# Designing a nanobody against a Rhodospirillales GNAT family acetyltransferase

The target was a GNAT family acetyltransferase from Rhodospirillales.

Target sequence: MKIIGFRAEHLENLTLQPAQSDMARYMSQSYGTALAQSGNAFTAIKGGRVLGCAGVELIWANRGIAWSLLGKMTGPEMLGIHRRVSEFLNKQSLRRIEMTVDAAHTAGHRWARMLGFQLEGRLQAYTPEGRDCDLYARIKR

Starting nanobody, numbered sequentially along the chain: QVQLVESGGGLVQAGGSLRLSCAASGFTSNPNYMAWYRQAPGKEREWVAAIDTITGAIKYADSVKGRFTISRDNAKNTVYLQMNSLKPEDTAVYYCYVFKGFFYWGQGTQVTVSA

Predicted starting complex, target first:
Amino acid sequence: MKIIGFRAEHLENLTLQPAQSDMARYMSQSYGTALAQSGNAFTAIKGGRVLGCAGVELIWANRGIAWSLLGKMTGPEMLGIHRRVSEFLNKQSLRRIEMTVDAAHTAGHRWARMLGFQLEGRLQAYTPEGRDCDLYARIKR
Amino acid sequence: QVQLVESGGGLVQAGGSLRLSCAASGFTSNPNYMAWYRQAPGKEREWVAAIDTITGAIKYADSVKGRFTISRDNAKNTVYLQMNSLKPEDTAVYYCYVFKGFFYWGQGTQVTVSA
């Protein structure tokens, strides 16, 4: 598994996991370009296949939102992704990193906790389709 | 479908003012964060101003503090950026940015400040 800087064209070679499939309609060329312009995102590649992309977008100074876009992968590949995301998050100098998880996405909640995020609250009727999410934060003192 | 519609950009002399608007539609409830970013040619995006709609907290980049004001009309789900005492270095494309489970970006509106 290789880690390289995220580029918008990496999204063209990524078929999202079913849990993220509703995000695909927002993944335009301009969306990928905007994410890449932060300079704070990476892509995981194995054998020419994009496994996933992840990064942190700033809201304001010392506060960001973690995001990930994941493809189909094996258990060992997901373990590798987890390790690289953990390293990436540990290197962030931000006081606060947030993320949201769809309330029904059990694996996402487990992964958020494994990454060191802590639950802060329920966001009711949060998605465009009206589903609840949970807000998680990772604090660096 | 989520849509962000930006307006209010234009050409203005230094010292002048502009008011940018961003109308957000397609949300079932209020977004978590509404913000303005800007990008000048050849530079990375620069965060300008943001409002956390959960706590009501407002923050500005140091370069615009005291000159720009972000505000929100909850009834219209619209965020505004009042830009006063504009300088040539404020020249950029200004983007509306909303986060609610996903990042949503407007198309951008050009602001040009002549000397």

All structures and binding effects described here were predicted computationally, and none was measured.

## Step 1: T28I+F103L

The binder with T28I+F103L was predicted to underperform the parent sequence, here the starting nanobody. T28 in CDR1 had hydrogen-bonded to the backbone of target A125, while F103 in CDR3 had lain against target Y31, E57, I65 and W67. Isoleucine has no hydroxyl and leucine no aromatic face, so either loss may have mattered, but the variant could not be placed reliably on the target. Neither edit was kept.

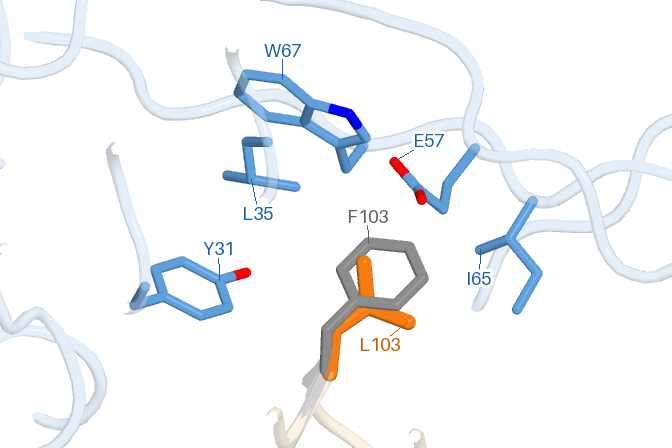
F103L, with the old side chain in gray, the new one in orange, and target Y31, E57, I65 and W67 in blue. Each close-up shows one of several predicted models, with close polar atoms joined by dashes; only those that persist from model to model count as bonds in the text.

## Step 2: T28E+F99Y

For predicted binding, T28E+F99Y was beneficial. In CDR3, Y99 preserved the packing against target I65 and T100 and added a hydrogen bond to T100. Binder E28 gave up the bond to target A125 and only grazed P128 and G130. A hydroxyl added to an already seated ring seemed the likelier source of the gain, although the edits were not separated. Both were carried forward.

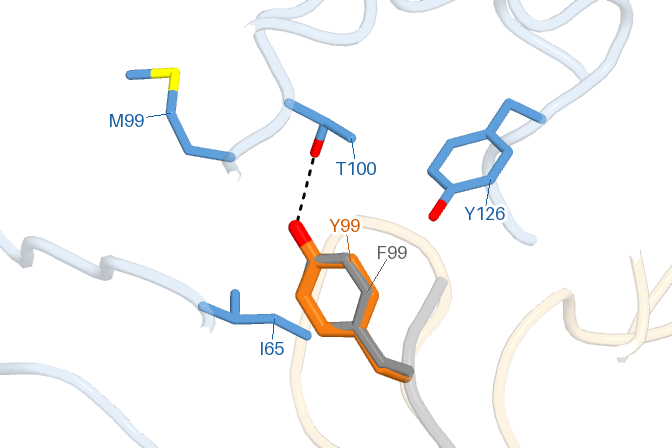
F99Y beside target I65, M99, T100 and Y126.

## Step 3: Y33F+K59V+Y99K

Predicted affinity after Y33F+K59V+Y99K stood far below that of the parent sequence. Y33 in CDR1 had bonded to the backbone of target I59, K59 in CDR2 had rested on target W60, and binder Y99 had engaged target I65 and T100. The edits removed a hydroxyl, a long aliphatic stem and a ring at once. No dependable complex emerged to show which mattered, and all were discarded.

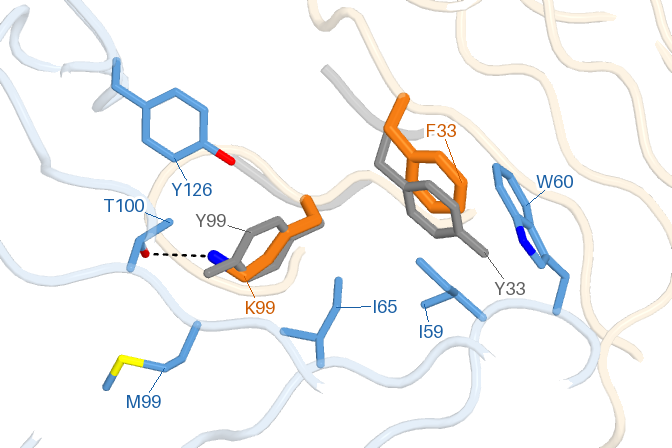
Y99K and Y33F with target I59, W60, I65 and T100.

## Step 4: A57I+K59R

The binder with A57I+K59R roughly matched the parent sequence in predicted affinity. In CDR2, I57 pressed against target W60, which alanine had scarcely reached, and R59 maintained lysine's contact with the same tryptophan. The backbone of binder V2 also gained a hydrogen bond to target Y26. These additions brought no evident advantage, and the edits were not adopted.

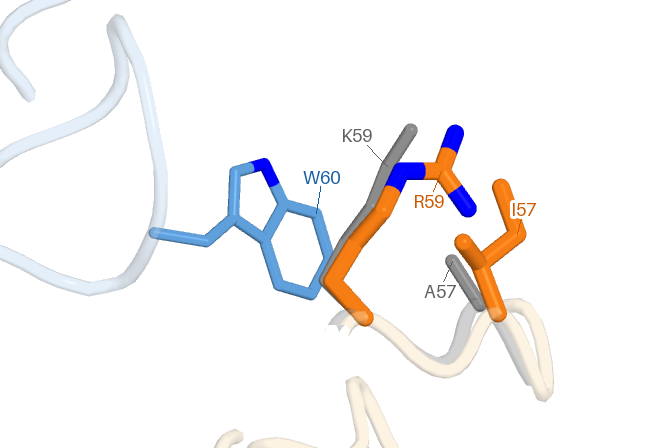
K59R and A57I next to target W60.

## Step 5: D52F

For modelled binding, D52F was detrimental. D52 in CDR2 had touched target W60 and formed a salt bridge with target R63. Phenylalanine could in principle stack on tryptophan, but it cannot supply a negative charge, so the lost ion pair was a plausible cause. The variant's binding geometry remained unresolved, and aspartate was retained.

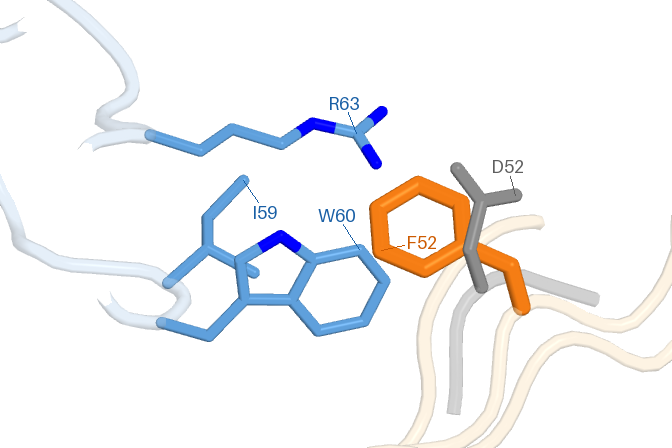
D52F near target I59, W60 and R63.

## Step 6: E28F+Y99V+F103R

Computed affinity after E28F+Y99V+F103R fell far below that of the parent sequence. Binder E28 had been peripheral, but Y99 and F103 had both covered target I65, with F103 also meeting target Y31, E57 and W67. Removing both rings and bringing a charge to this largely hydrophobic patch probably did the damage, though no trustworthy model of the complex was obtained. The edits were dropped.

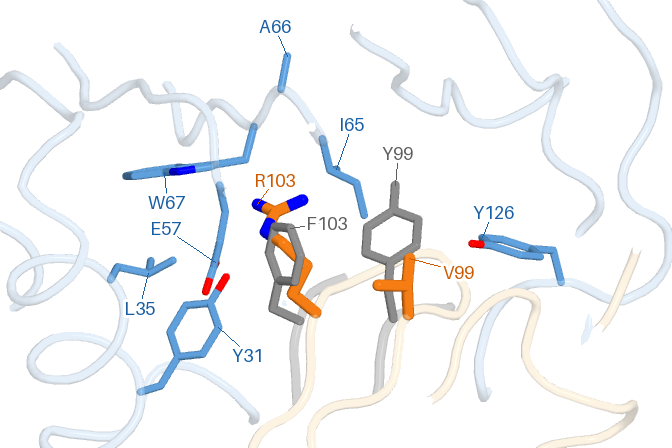
F103R and Y99V among target Y31, E57, I65, W67 and Y126.

## Step 7: K59V+Y99S+K100F

The binder with K59V+Y99S+K100F was expected to bind less well than the parent sequence. Its K59 had contacted target W60, its Y99 target I65 and T100, and its K100, in CDR3, target Y126. Valine and serine may have been too short to preserve the earlier packing. With the variant's placement uncertain, the effect of F100 could not be read, and the parent sequence stood.

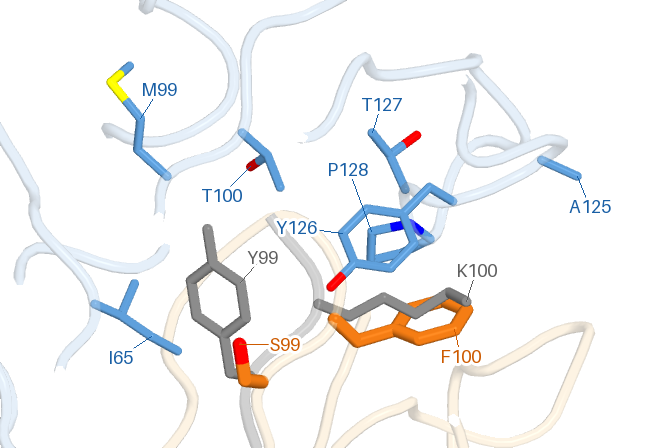
K100F and Y99S with target I65, T100, Y126 and P128.

## Step 8: E28Y+K59F

For binding to the target, E28Y+K59F was predicted to be harmful. Binder E28 had skimmed target P128 and G130, and binder K59 had leaned on target W60. Aromatic rings might have suited proline and tryptophan neighbours, yet no convincing arrangement was found. The earlier contacts did not explain the decline, and both edits were set aside.

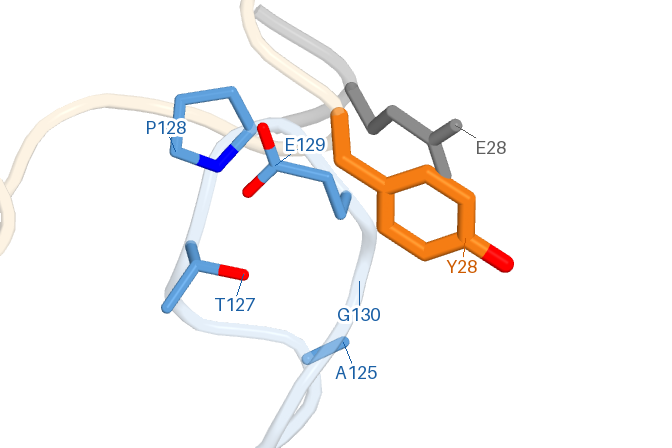
E28Y beside target A125, T127, P128, E129 and G130.

## Step 9: K100A

Predicted affinity after K100A stood far above that of the parent sequence. Lysine had lain against target Y126, whereas alanine met target P128. Binder N32 and G101 lost their hydrogen bonds to target Y126, and binder F102 left target Y26. In exchange, binder Q1 packed against that Y26, the V2 backbone bonded to it, and binder E28 formed a backbone-to-backbone hydrogen bond with target P128. Removing a long, charged side chain apparently let the nanobody settle more favourably against the target's P128 loop. K100A was carried forward.

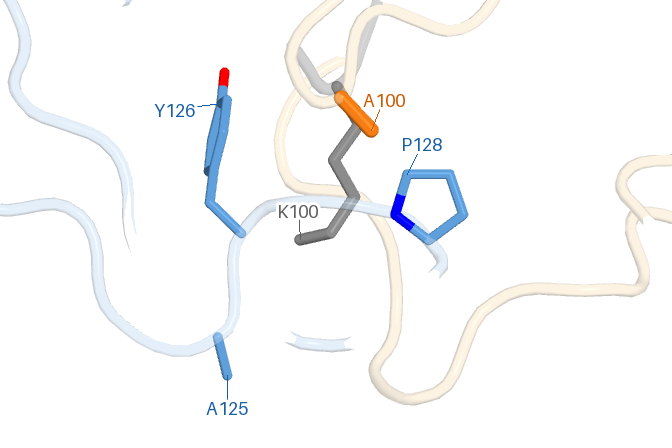
K100A with target A125, Y126 and P128.

## Step 10: A50R+A100V

The binder with A50R+A100V was predicted to underperform the parent sequence by a wide margin. In CDR2, R50 kept alanine's contact with target W60 and added hydrogen bonds to the backbone of target L58 and I59. Binder V100 met target Y126 instead of P128, and binder S29 and N32 gained bonds to Y126. Meanwhile, binder E28 lost its bond to target P128, and binder Y33 its bond to target I59. Extra bulk at either site may have unseated the binder despite the new bonds. Neither edit was kept.

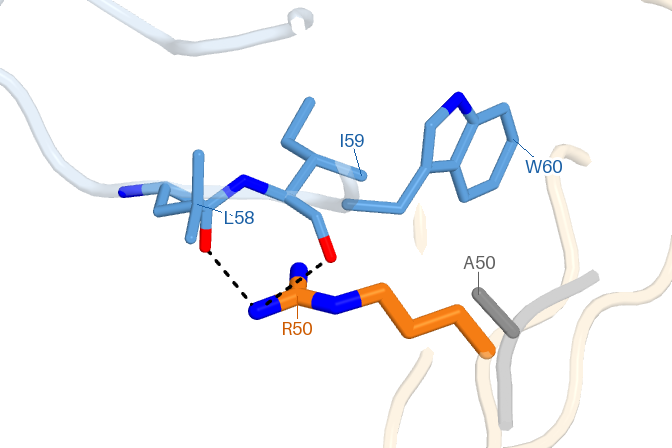
A50R alongside target L58, I59 and W60.

## Step 11: D52P+Y99F

For computed binding, D52P+Y99F was strongly detrimental. Binder P52 made no lasting contact, forfeiting aspartate's interactions with target W60 and R63, and nearby binder Y33, I54 and A57 also lost contacts. Binder F99 still lay against target I65, T100 and Y126 but no longer hydrogen-bonded to T100. The result agreed with steps 2 and 5 in suggesting that these polar groups mattered, without dividing the cost between them. Both edits were rejected.

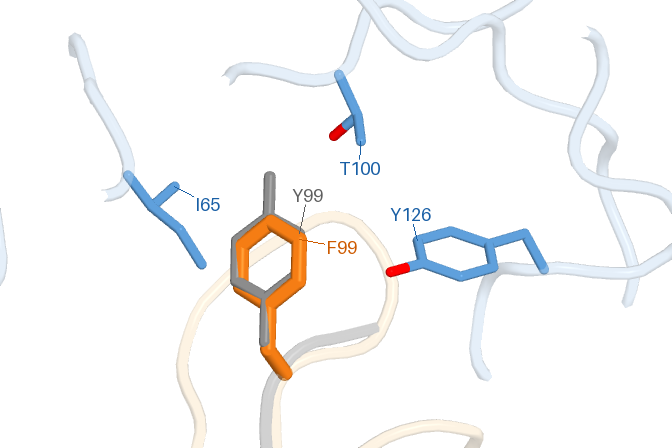
Y99F against target I65, T100 and Y126.

## Step 12: E28Y+Y97W+A100H

Modelled affinity after E28Y+Y97W+A100H lay far below that of the parent sequence. W97 in CDR3 packed against target I59 and I65, where tyrosine had made little contact, and binder Y33 gained a bond to target R63. However, binder H100 engaged target Y126 instead of P128, binder Y28 touched P128 without the backbone bond, and the Q1 and V2 interactions gained in step 9 disappeared. This suggested again that a larger residue at binder position 100 disturbed the fit, although H100 was not tested alone. The edits were discarded.

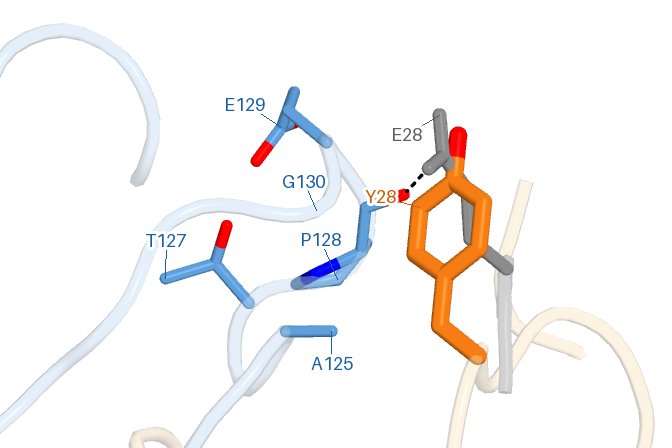
E28Y with target A125, P128, E129 and G130.

## Step 13: E28I+N32E+T55G

The binder with E28I+N32E+T55G fell short of the parent sequence in predicted affinity. In CDR1, I28 kept the backbone bond to target P128 and the contact with E129 but lost G130, while binder E32 met target Y126 as asparagine had. In CDR2, G55 lost threonine's faint contact with target W60 and R63. These modest differences offered no clear explanation, and the parent sequence was unchanged.

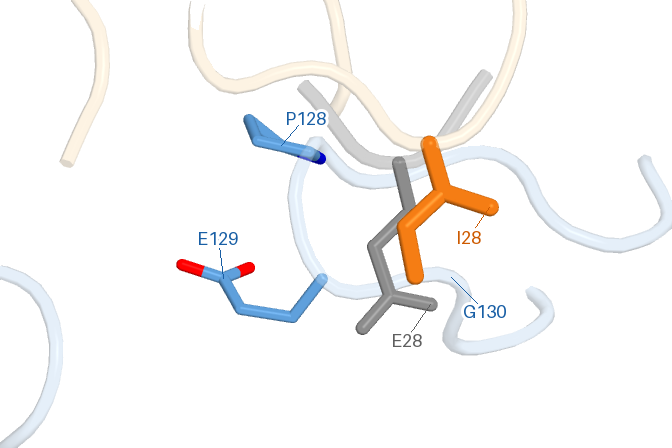
E28I next to target P128, E129 and G130.

## Step 14: G26D+F102T+F103K

For predicted binding, G26D+F102T+F103K was severely detrimental. G26 in CDR1 had only brushed target P128. In CDR3, by contrast, F102 had nestled among target M23, Y31, W67 and L69, and F103 against target E57, I65 and W67. Threonine and lysine were probably poor substitutes on so nonpolar a surface, even with E57 available as a charge partner. The variant could not be positioned with confidence and was not pursued.

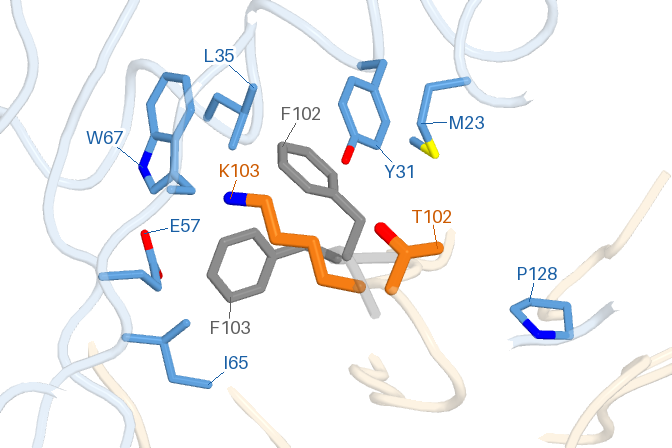
F103K and F102T, overlaid on the parent sequence's pose, with target M23, Y31, E57, I65 and W67.

## Step 15: N32G+Y97P+G101N

Expected affinity after N32G+Y97P+G101N rose above that of the parent sequence. In CDR3, where glycine had hardly reached the target, N101 hydrogen-bonded to target T100 and packed against T127 and C133. Binder G32 largely withdrew from target Y126, and binder P97 lost tyrosine's marginal contacts. Binder Y99 traded packing on target T100 and Y126 for a bond to the T100 backbone, while framework Y37 and R45 gained contacts with target E57 and Q37, respectively. The new amide was a plausible contributor, but glycine and proline could also have reshaped the loops. All three edits were carried forward.

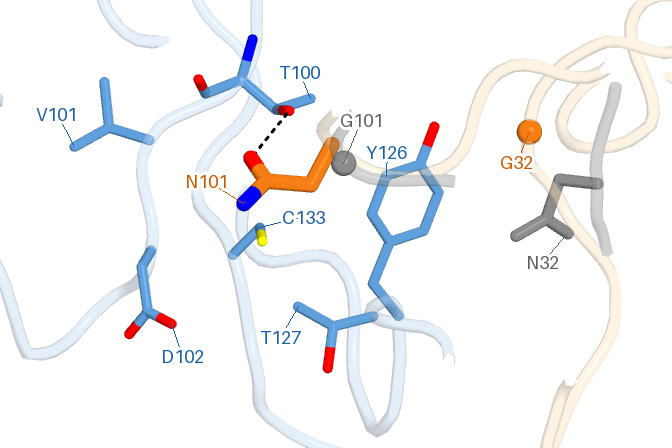
G101N and N32G near target T100, Y126, T127 and C133.

## Step 16: Y99S

The binder with Y99S was predicted to bind more weakly than the parent sequence. Tyrosine had packed against target I65 and hydrogen-bonded to target T100, whereas serine only skirted target I65 and Y126. Binder A100 also lost target P128, and binder N101 lost its bond to target T100 and its packing on C133. A hydroxyl alone therefore seemed insufficient without the ring to position it and support the neighbouring residues. Tyrosine was retained.

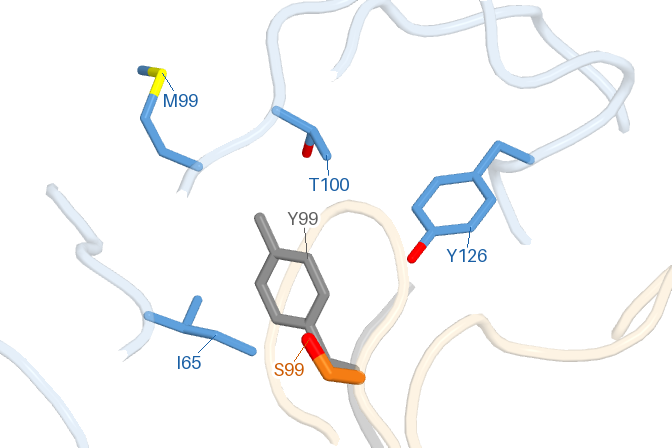
Y99S beside target I65, M99, T100 and Y126.

## The resulting design and the target's preferences

The best design carried T28E+N32G+Y97P+F99Y+K100A+G101N. Its interface was modelled with confidence, and it was predicted to bind far better than the starting nanobody.

Final sequence: QVQLVESGGGLVQAGGSLRLSCAASGFESNPGYMAWYRQAPGKEREWVAAIDTITGAIKYADSVKGRFTISRDNAKNTVYLQMNSLKPEDTAVYYCPVYANFFYWGQGTQVTVSA

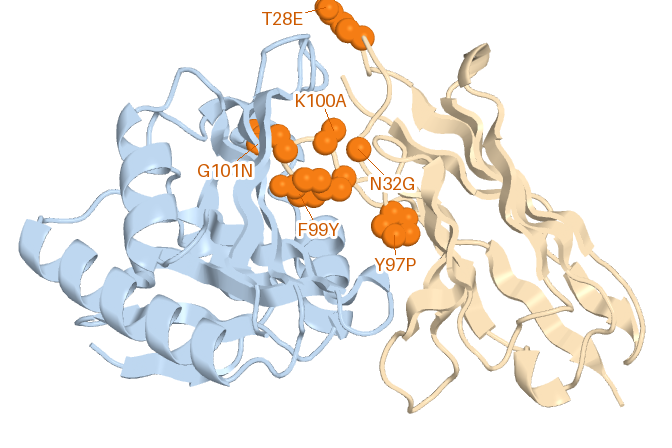
The final complex, with the target in pale blue, the binder in pale orange and the side chains that differ from the start as orange spheres.

The predictions favoured a CDR3 combining aromatic rings with a small residue at position 100, where alanine gave the only isolated improvement. Binder position 99 was best served by tyrosine, with its ring on target I65 and its hydroxyl available to target T100, which binder N101 also engaged. Binder F102 and F103 covered the hydrophobic surface around target M23, I65, W67 and L69, although they were only ever edited in combinations.

Outside CDR3, the models favoured aspartate at binder position 52, opposite target R63, with binder W47, A50 and K59 surrounding target W60. Binder E28 held target P128 through its backbone, leaving the need for an acidic side chain there unproven. Framework Q1, V2, Y37, Q39, R45 and W105 extended the interface but were never varied.

The predictions argued against removing the charge at binder position 52 or the ring at 99 and, less directly, against enlarging position 100 or putting polar residues at 102 and 103. Added bulk and new hydrogen bonds did not help when they came at the expense of the binder's fit against target P128.